# Mutations in an antibody Fv against an anti-sigma factor antagonist

Target, an anti-sigma factor antagonist from Bacillota: MEFKLESKNTDEFLVLYPMGELDVYNTKKFKEKSIKLYEKDKKDILFDCKELEYLDSTGLGSLIYILKEVEKNDNKIVIENLNPQIMKLFKITKLEDMFEIRG

Starting antibody Fv: VH: EVQLVQSGAEVKKPGASVKVSCKASGYTLTKYNIHWVRQAPGQGLEWIGGIKTYNGETVYRRKFQGRVTMTADTSTSTVYMELSSLRSEDTAVYYCARYMGLGRLAVWGQGTLVTVSS VL: DVQVTQSPSSLSASVGDRVTITCRSSQSLTVLGGLTRLSWYLHKPGKAPQLLIYEASNRASGVPDRFSGSGSGTDFTLTISSLQPEDFATYYCMQSLGSRYTFGQGTKVEIK

A model of the two together, with the target as the first chain:
């Protein structure tokens, strides 16, 4: 599946839907679009990863980059619906408590 | 205004249990995790554990495993910490704090003195 | 669990002095993306603890810029560039690597 990023605003969150594979080939675009959307209202971010099929260390680094940007405004990142392989990557890298991960 | 308001001081005998409440206001409880920290007289700060308010999942410091229980009641916006089998060395001020991620315990309750004496 | 050890245990200083407190971790606190899982807290008797520094070097909101943090890996420093009367307190580092957190034993800063 080609990587795509969809978005939705709610009262509480900027909801971002990464879809497909997030890796070295699309992390720059992903970061730039995510930050551009965030800067409009500076809300907490919810990543709904139901359609996220793959994430490597480069993709994870892009999430950390976004986290550093949103913490400047005391915002947080929530991540939902990670598949087991991606959740394992968060555990191995000791990042599972850096983001609020929900089922 | 975001606040955490804790229950009042408690005096307990050894072997008893104590349950301290921490009521959140000014935000939705399930948005942030709550951690508990204590300080016994003449001692430093000691992390006890935390609760994910969204789903009730807990992590405790190993020395408290088996004696501490943390719960969240979203309907009353309140978190609880219960410590059982109390000993005199459990005498301390107990704080709840809102976890803001990245190692930030940034909003604190006022503290609850628990005194354990025979 | 990861252990953190502070030095010194206490110190006396005058208003205007530069104060340096160190924290050493039993294992590296640096993780992917340059995140550094160390924070600093101030605690005064009768008050709740106060966050000063997070991620080794970032000042928390409302913290005066005389407070700065530095370090990476296992060695970290809190610096107060010009000590003020309100800065006498006990200072704690806290590691947040993984799911179980640990405070250092504390450093008491006393004004001469």
């Amino acid at each position: 599946m080609e990587f795509k990023l969809e978005s939705k605003n709610t009262d509480e969150f900027l909801v971002l839907y990464p879809m497909g594979e997030l890796d070295v080939y699309n992390t720059k675009k992903f970061k730039e679009k995510s930050i551009k959307l965030y800067e409009k209202d500076k809300k907490d971010i919810l990543f709904d990863c139901k359609e996220l099929e793959y994430l490597d260390s480069t993709g994870l680094g892009s999430l950390i980059y976004i986290l550093k940007e949103v913490e400047k405004n005391d915002n947080k990142i929530v991540i939902e619906n990670l598949n087991p392989q991606i959740m394992k990557l968060f555990k191995i890298t000791k990042l599972e408590d850096m983001f609020e991960i929900r089922g | 205004e975001v606040q955490l308001v804790q229950s009042g001081a408690e005096v307990k005998k050894p072997g008893a249990s104590v349950k301290v409440s921490c009521k959140a206001s000014g935000y939705t409880l399930t948005k942030y995790n709550i951690h508990w920290v204590r300080q016994a007289p003449g001692q430093g700060l000691e992390w006890i554990g935390g609760i994910k308010t969204y789903n009730g999942e807990t992590v405790y410091r190993r020395k408290f495993q088996g004696r501490v229980t943390m719960t969240a009641d979203t309907s009353t916006s309140t978190v609880y910490m219960e410590l059982s089998s109390l000993r005199s060395e459990d005498t301390a001020v107990y704080y709840c704090a809102r976890y803001m991620g990245l190692g930030r315990l940034a909003v604190w309750g006022q503290g609850t003195l628990v005194t354990v004496s025979s | 669990d990861v252990q953190v050890t502070q030095s010194p245990s206490s110190l006396s200083a005058s208003v205007g002095d530069r104060v340096t407190i160190t924290c050493r971790s039993s294992q590296s606190l640096t993780v992917l993306g340059g995140l550094t899982r160390l924070s600093w807290y101030l605690h005064k008797p009768g008050k709740a603890p106060q966050l000063l520094i997070y991620e080794a070097s970032n000042r928390a909101s409302g913290v005066p810029d005389r407070f700065s943090g530095s370090g990476s890996g296992t060695d970290f420093t809190l610096t107060i560039s010009s000590l003020q009367p309100e800065d006498f307190a006990t200072y704690y580092c806290m590691q947040s690597l993984g799911s179980r957190y640990t405070f250092g034993q504390g450093t008491k800063v006393e004004i001469k």

The site has a hydrophobic helical face, including target Leu60, Ile64, Leu67, Leu95 and Met98, which meets CDR-L1 and CDR-H3. Beside it, charged target residues Asp44, Glu71, Asp74, Lys76 and Arg102 meet mainly heavy-chain loops. Numbering is sequential along each chain.

All structures and binding outcomes here are predictions, with no measurements behind them. Each design is made from, and compared with, the best so far, called the template.

## Heavy-chain loops at the charged edge

The first design carries heavy-chain Lys31→Arg/Tyr99→Phe. Lys31, in CDR-H1, forms a salt bridge with target Asp44 and a backbone hydrogen bond to target Lys76, while Tyr99, in CDR-H3, grazes target Asp97. The pair is predicted to strengthen binding and becomes the template. Both new residues repeat the old contacts, leaving the gain unexplained.

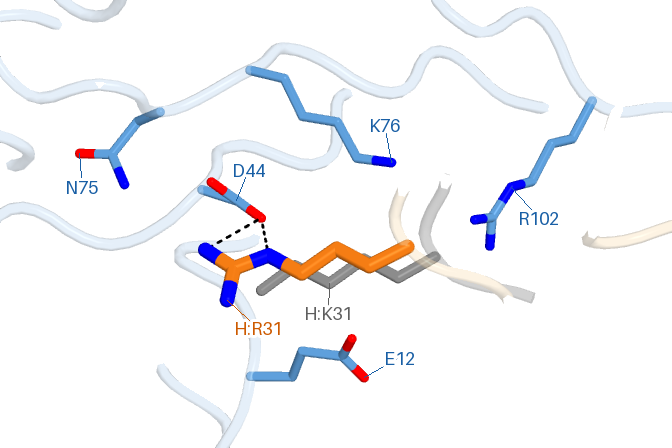
Heavy-chain Lys31→Arg near target Asp44 and Lys76, with the old side chain gray, the new one orange and target residues blue. In every panel, a dashed line is a polar contact in that particular model; a bond that most other predictions lack is treated as absent in the text.

Heavy-chain Arg31→Lys/Met100→Leu changes the partner of target Asp44 and a CDR-H3 residue resting against target Asp74. The modelled interaction is essentially unaffected, and the template stays. Lys31 keeps the salt bridge and Leu100 the packing, which suggests that both are adequate substitutes. Hydrogen bonds gained elsewhere, to target Glu71 and Asp74, bring no net benefit.

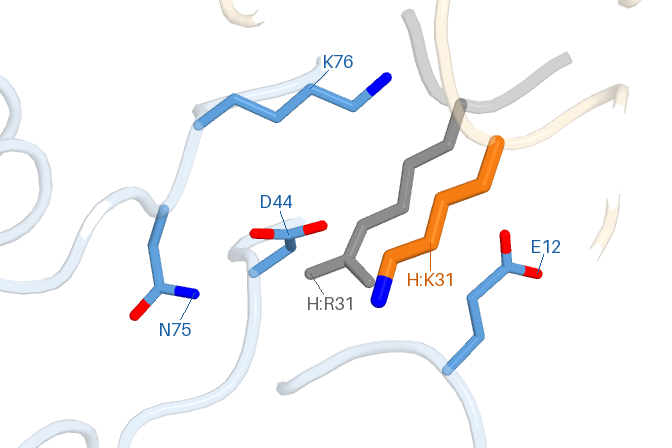
Heavy-chain Arg31→Lys near target Asp44, Asn75 and Lys76.

Heavy-chain Tyr54→Asp/Phe99→Tyr replaces a CDR-H2 ring lying against target Glu100 and Arg102, and restores the tyrosine near target Asp97. The prediction is much worse binding, with no reliable model of the complex. Since the starting design accommodates Tyr99, Asp54 is the likelier cause: it removes the ring and may repel target Glu100.

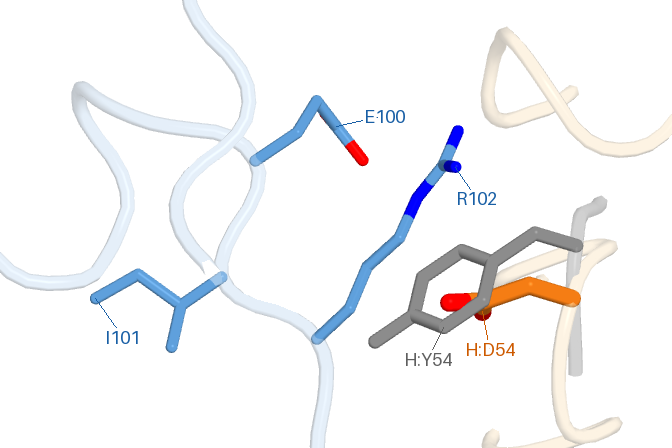
Heavy-chain Tyr54→Asp near target Glu100, Ile101 and Arg102.

Heavy-chain Arg31→Gln/Leu102→Trp alters the salt-bridge partner of target Asp44 and a CDR-H3 leucine seated against target Leu67, Glu71 and Met98. With both in place, the antibody is expected to bind far worse, and its placement is uncertain. Glutamine lacks the charge and tryptophan may be too bulky, but their effects cannot be separated.

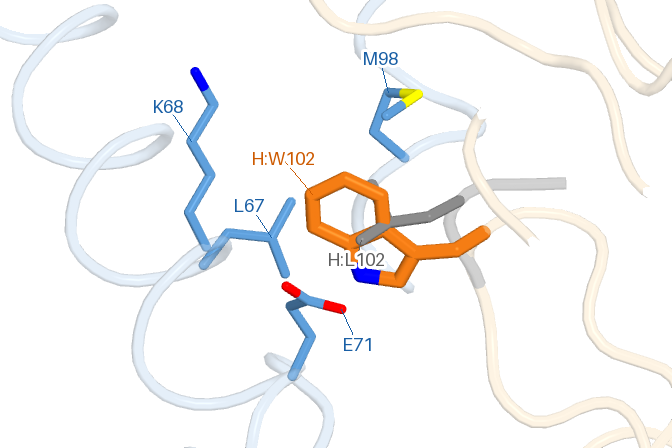
Heavy-chain Leu102→Trp near target Leu67, Glu71 and Met98.

## CDR-L1, CDR-H2 and neighbouring positions

The next design combines heavy-chain Arg31→Ile with light-chain Val31→Gln. The arginine pairs with target Asp44, and the CDR-L1 valine lightly contacts target Thr93, Lys94 and Leu95. Predicted affinity is much lower, and no dependable pose emerges. Loss of the salt bridge, a polar group beside target Leu95, or both could be responsible.

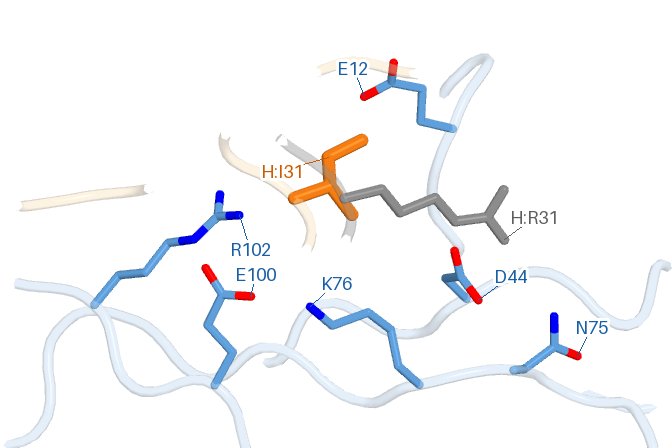
Heavy-chain Arg31→Ile near target Asp44 and Lys76.

Light-chain Leu32→Tyr/Ser99→Asp changes a leucine covering target Leu60, Ile64, Thr93 and Leu95, and a CDR-L3 serine at the fringe of target Asp97. Modelled in complex, this variant binds about as well as the template and is not carried forward. Tyr32 keeps the packing and hydrogen-bonds to the backbone of target Ser57, while Asp99 puts a like charge near target Asp97. The effects may cancel.

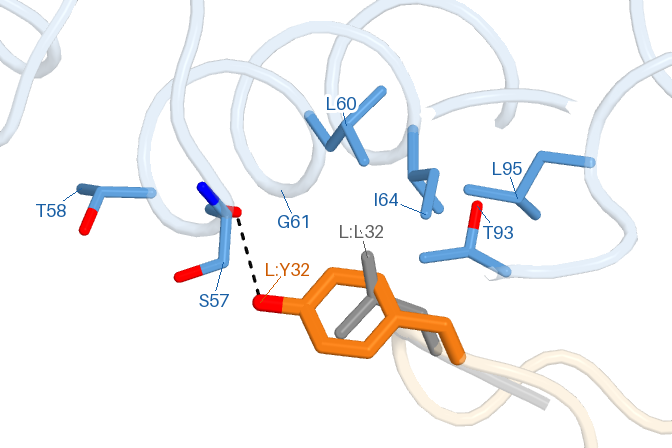
Light-chain Leu32→Tyr near target Ser57, Leu60, Ile64, Thr93 and Leu95.

Heavy-chain Arg31→Lys/Tyr54→Arg exchanges the basic residue at target Asp44 and the ring against target Glu100 and Arg102. The mutations greatly weaken predicted binding and leave the pose unresolved. Lys31 is tolerated in earlier designs, so suspicion falls on Arg54, which gives up aromatic packing and may repel target Arg102.

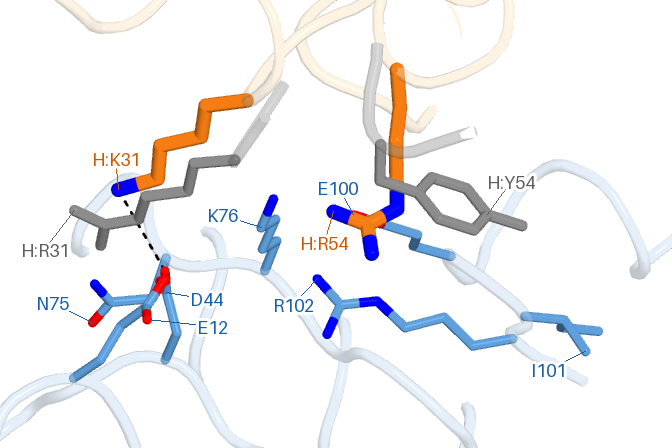
Heavy-chain Arg31→Lys/Tyr54→Arg near target Asp44, Lys76, Glu100 and Arg102.

Light-chain Gln27→Asp/Val31→His alters two marginal CDR-L1 contacts, the glutamine with target Lys94 and the valine with target Thr93 through Leu95. The computed interaction suffers. His31 hydrogen-bonds to the backbone of target Thr93 and lies against target Lys94, Leu95 and Met98. However, Asp27 makes no lasting contact and light-chain Leu97 loses its packing against target Lys94, so the new contacts may come at the expense of existing ones.

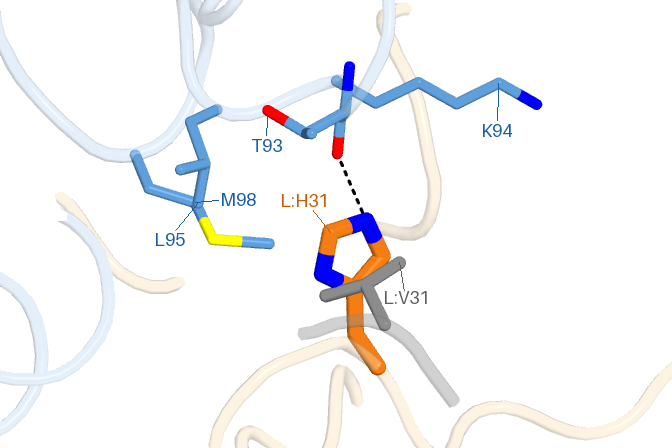
Light-chain Val31→His near target Thr93, Lys94, Leu95 and Met98.

Light-chain Tyr54→His replaces a framework residue that both touches and hydrogen-bonds to target Glu71. Predicted affinity seems to stay where it was, and the template is retained. His54 keeps the hydrogen bond without the packing, implying that this packing contributes little.

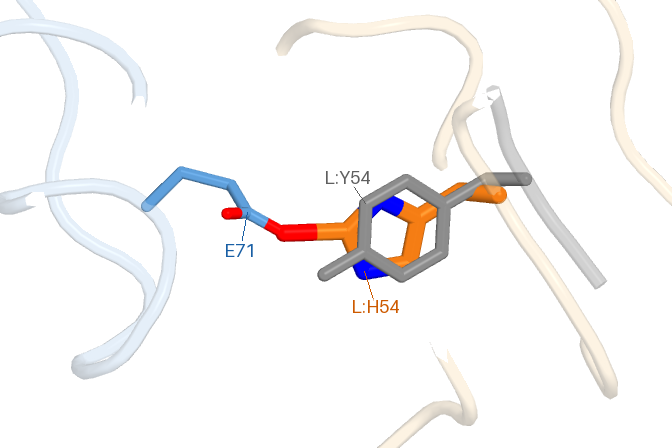
Light-chain Tyr54→His near target Glu71.

Heavy-chain Thr30→His/Tyr54→Trp changes a threonine that skims target Lys76 and Arg102, along with the ring against target Glu100 and Arg102. The modelled variant appears no different as a binder and is not adopted. His30 remains peripheral, and Trp54 preserves both ring contacts, consistent with a preference for an aromatic side chain here.

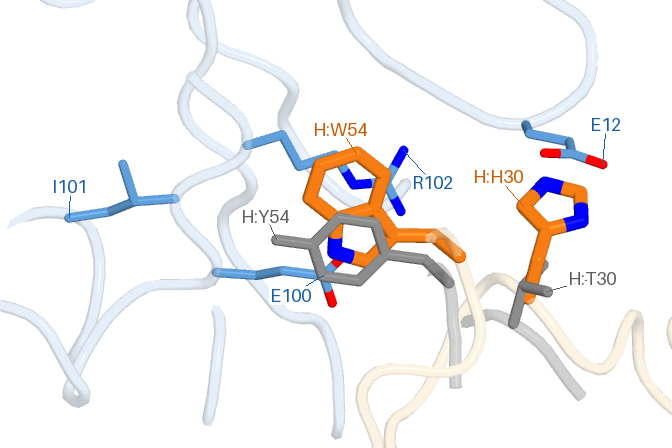
Heavy-chain Thr30→His/Tyr54→Trp near target Glu12, Glu100 and Arg102.

## CDR-H3 and the surrounding loops

Heavy-chain Gly101→Ala adds a methyl group at a CDR-H3 position with no persistent target contact. It greatly strengthens predicted binding, and this design becomes the template. Ala101 sits against target Leu67 and Met98, and its backbone hydrogen-bonds to target Glu71. Elsewhere, heavy-chain Lys52 gains a salt bridge with target Asp97, while light-chain Tyr54 loses its packing against target Glu71. The methyl probably fills a small hydrophobic space and may also restrict the loop's flexibility.

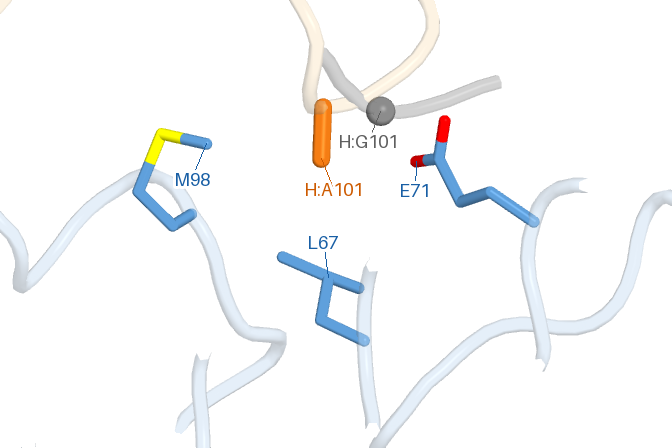
Heavy-chain Gly101→Ala near target Leu67, Glu71 and Met98.

In heavy-chain Arg31→Lys/Tyr32→His, both outgoing residues hydrogen-bond to the backbone of target Asp74, and the arginine also engages target Asp44 and Lys76. The predicted interaction benefits, and both mutations enter the template. The bonds to target Asp44 and Asp74 persist, and Lys31 now leans on target Lys76. New contacts join heavy-chain Arg98 to target Asp74 by a salt bridge, heavy-chain Thr30 to target Lys76, and light-chain Leu32 to target Ile64. A subtle reseating of the antibody may explain the gain, though neither mutation can be credited alone.

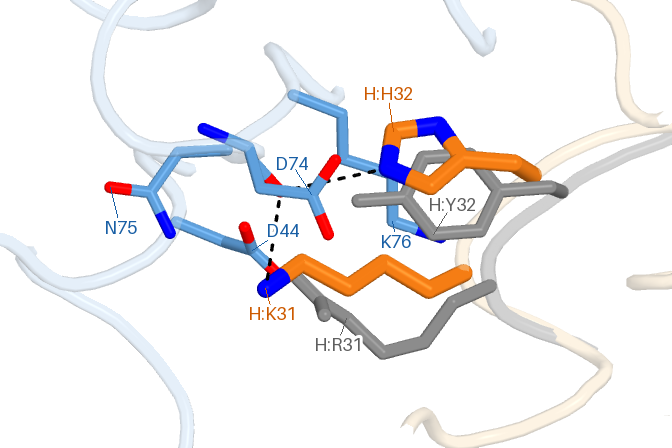
Heavy-chain Arg31→Lys/Tyr32→His near target Asp44, Asp74 and Lys76.

Heavy-chain Tyr54→Lys changes only the ring against target Glu100 and Arg102. The predicted result is far worse binding. Lys54 places positive charge close to target Arg102, and heavy-chain Thr30, His32 and Met100 lose contacts. Taken with the aspartate, arginine and tryptophan designs, this suggests that the mixed-charge surface suits a flat ring better than a charge of either sign.

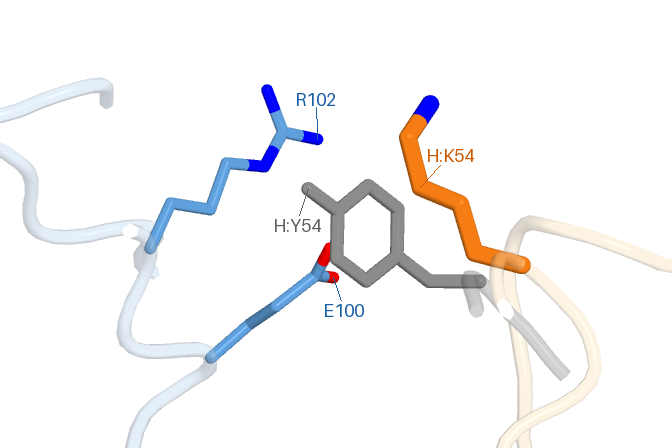
Heavy-chain Tyr54→Lys near target Glu100 and Arg102.

Heavy-chain Leu105→Phe is combined with light-chain Gly34→Asp. The CDR-H3 leucine has no stable target contact, and the CDR-L1 glycine just reaches target Lys68. With these in place, the antibody is expected to bind better, and the design becomes the template. Neither new residue holds a target contact, so any effect is probably indirect. Packing shifts elsewhere, with heavy-chain Phe99 replacing Ala101 against target Met98 and light-chain Leu32 reaching target Thr93, but the contacts give no clear explanation.

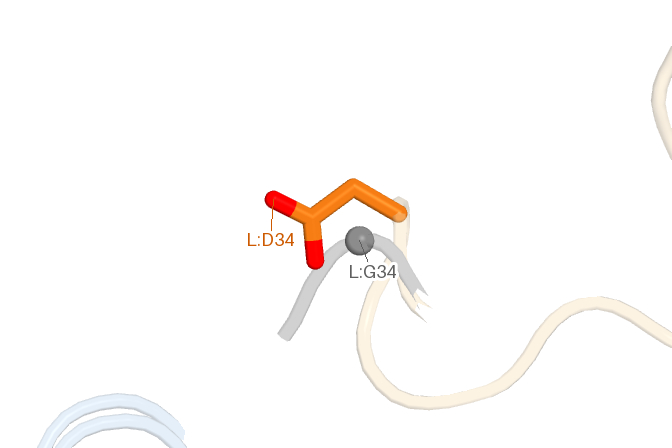
Light-chain Gly34→Asp, with the old binder laid onto the new pose and no target residue close enough to draw.

## Polar margins and the helical face

Light-chain Glu55→Tyr/Gly98→Gln replaces the CDR-L2 salt-bridge partner of target Lys68 and a CDR-L3 glycine that brushes target Lys94. Computed affinity is lower. Tyr55 lies against target Lys68, Gln98 hydrogen-bonds to target Lys94, and several heavy-chain contacts rearrange. These additions probably fail to repay the lost charge pair, although neither mutation is tested alone.

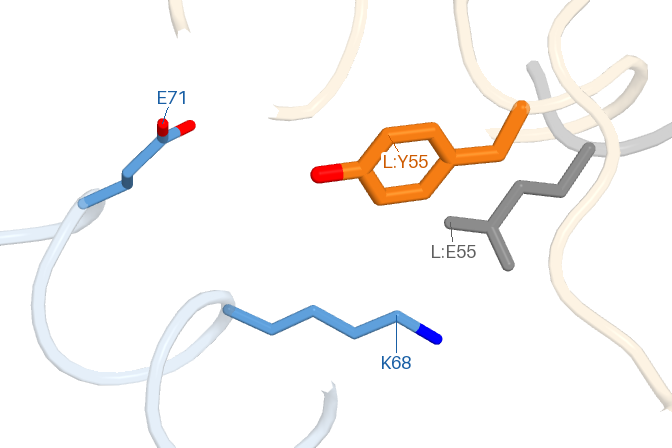
Light-chain Glu55→Tyr near target Lys68 and Glu71.

Heavy-chain Asn33→Arg lengthens a CDR-H1 residue in slight contact with target Asp97. Modelled in complex, the variant is a weaker binder. Arg33 rests against target Asp97 and hydrogen-bonds to its backbone, and further contacts appear at target Glu71 and Met98. These gains do not account for the decline.

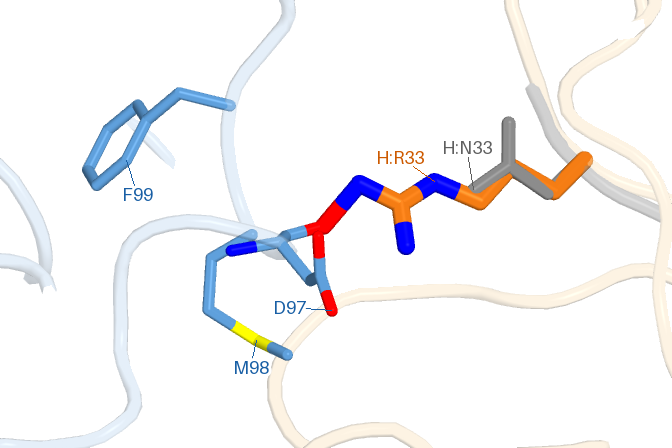
Heavy-chain Asn33→Arg near target Asp97, Met98 and Phe99.

Heavy-chain Met100→Arg puts a charge where methionine lies against target Glu71. The mutation weakens predicted binding. Arg100 forms salt bridges with target Glu71 and Asp74, and CDR-H1 gains hydrogen bonds, but heavy-chain Lys31 and Phe99 lose packing. That loss, with the cost of stripping water from charged groups, may outweigh the new bonds. The earlier tolerance of uncharged leucine here fits this reading.

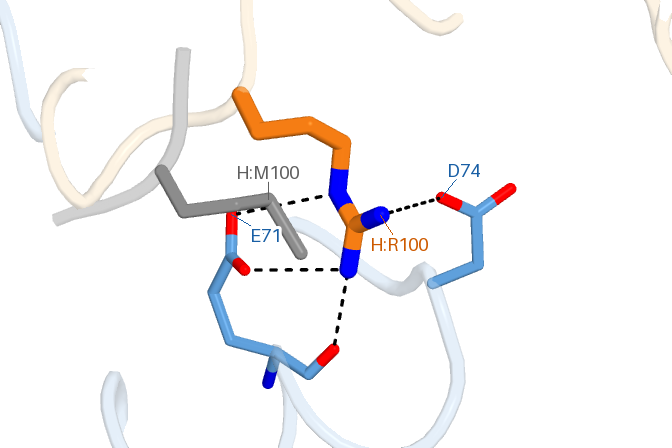
Heavy-chain Met100→Arg near target Glu71 and Asp74.

Light-chain Leu32→His/Leu35→Gly changes two CDR-L1 leucines, the first covering target Ser57, Leu60, Thr93 and Leu95 and the second target Ile64. The predicted interaction suffers severely. His32 retains only target Ser57, and Gly35 makes no consistent contact. Uncovering the hydrophobic face is the likely cause, with each mutation's share unknown.

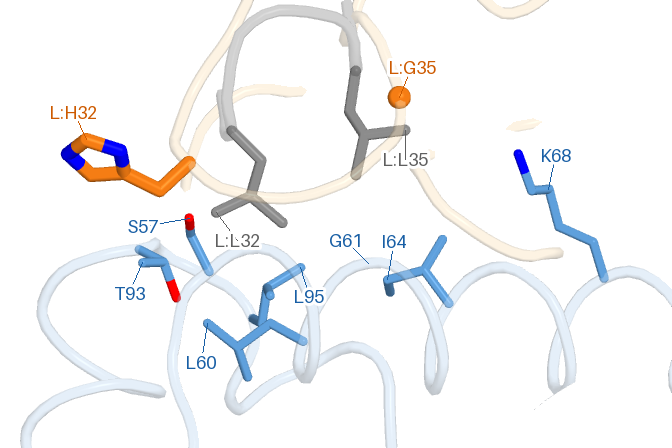
Light-chain Leu32→His/Leu35→Gly near target Ser57, Leu60, Ile64, Thr93 and Leu95.

## The whole interface

The best design carries heavy-chain Tyr32→His/Tyr99→Phe/Gly101→Ala/Leu105→Phe and light-chain Gly34→Asp, with heavy-chain position 31 back at lysine. It is predicted to bind far better than the starting Fv, and its interface is modelled with confidence.

Final sequence: VH: EVQLVQSGAEVKKPGASVKVSCKASGYTLTKHNIHWVRQAPGQGLEWIGGIKTYNGETVYRRKFQGRVTMTADTSTSTVYMELSSLRSEDTAVYYCARFMALGRFAVWGQGTLVTVSS VL: DVQVTQSPSSLSASVGDRVTITCRSSQSLTVLGDLTRLSWYLHKPGKAPQLLIYEASNRASGVPDRFSGSGSGTDFTLTISSLQPEDFATYYCMQSLGSRYTFGQGTKVEIK

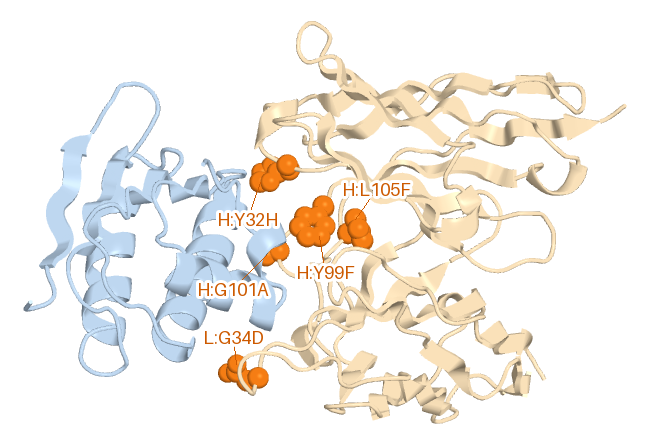
The final complex, with the target pale blue, the binder pale orange and side chains that differ from the start as orange spheres.

The predictions favor hydrophobic cover over the helical face. The clearest single gain is alanine in place of glycine at heavy-chain 101, beside target Leu67, with heavy-chain Phe99 and Leu102 covering target Met98. Light-chain 32 and 35 appear to need substantial nonpolar surface against target Leu60, Leu95 and Ile64. Leucine serves at both, and tyrosine seems tolerated at 32.

Around that face, the favored designs keep lysine or arginine at heavy-chain 31 for target Asp44 and glutamate at light-chain 55 for target Lys68. The best also pairs heavy-chain Lys52 and Arg98 with target Asp97 and Asp74, respectively. Heavy-chain 54 is best left aromatic, as tyrosine or tryptophan, beside target Glu100 and Arg102.

The predictions disfavor a charge at heavy-chain 54, arginine at heavy-chain 33 or 100, and removal of both light-chain Leu32 and Leu35. On weaker evidence from paired mutations, they also disfavor tryptophan at heavy-chain 102 and larger polar residues at light-chain 31. Added hydrogen bonds or salt bridges do not by themselves improve predicted binding, particularly when existing packing is lost.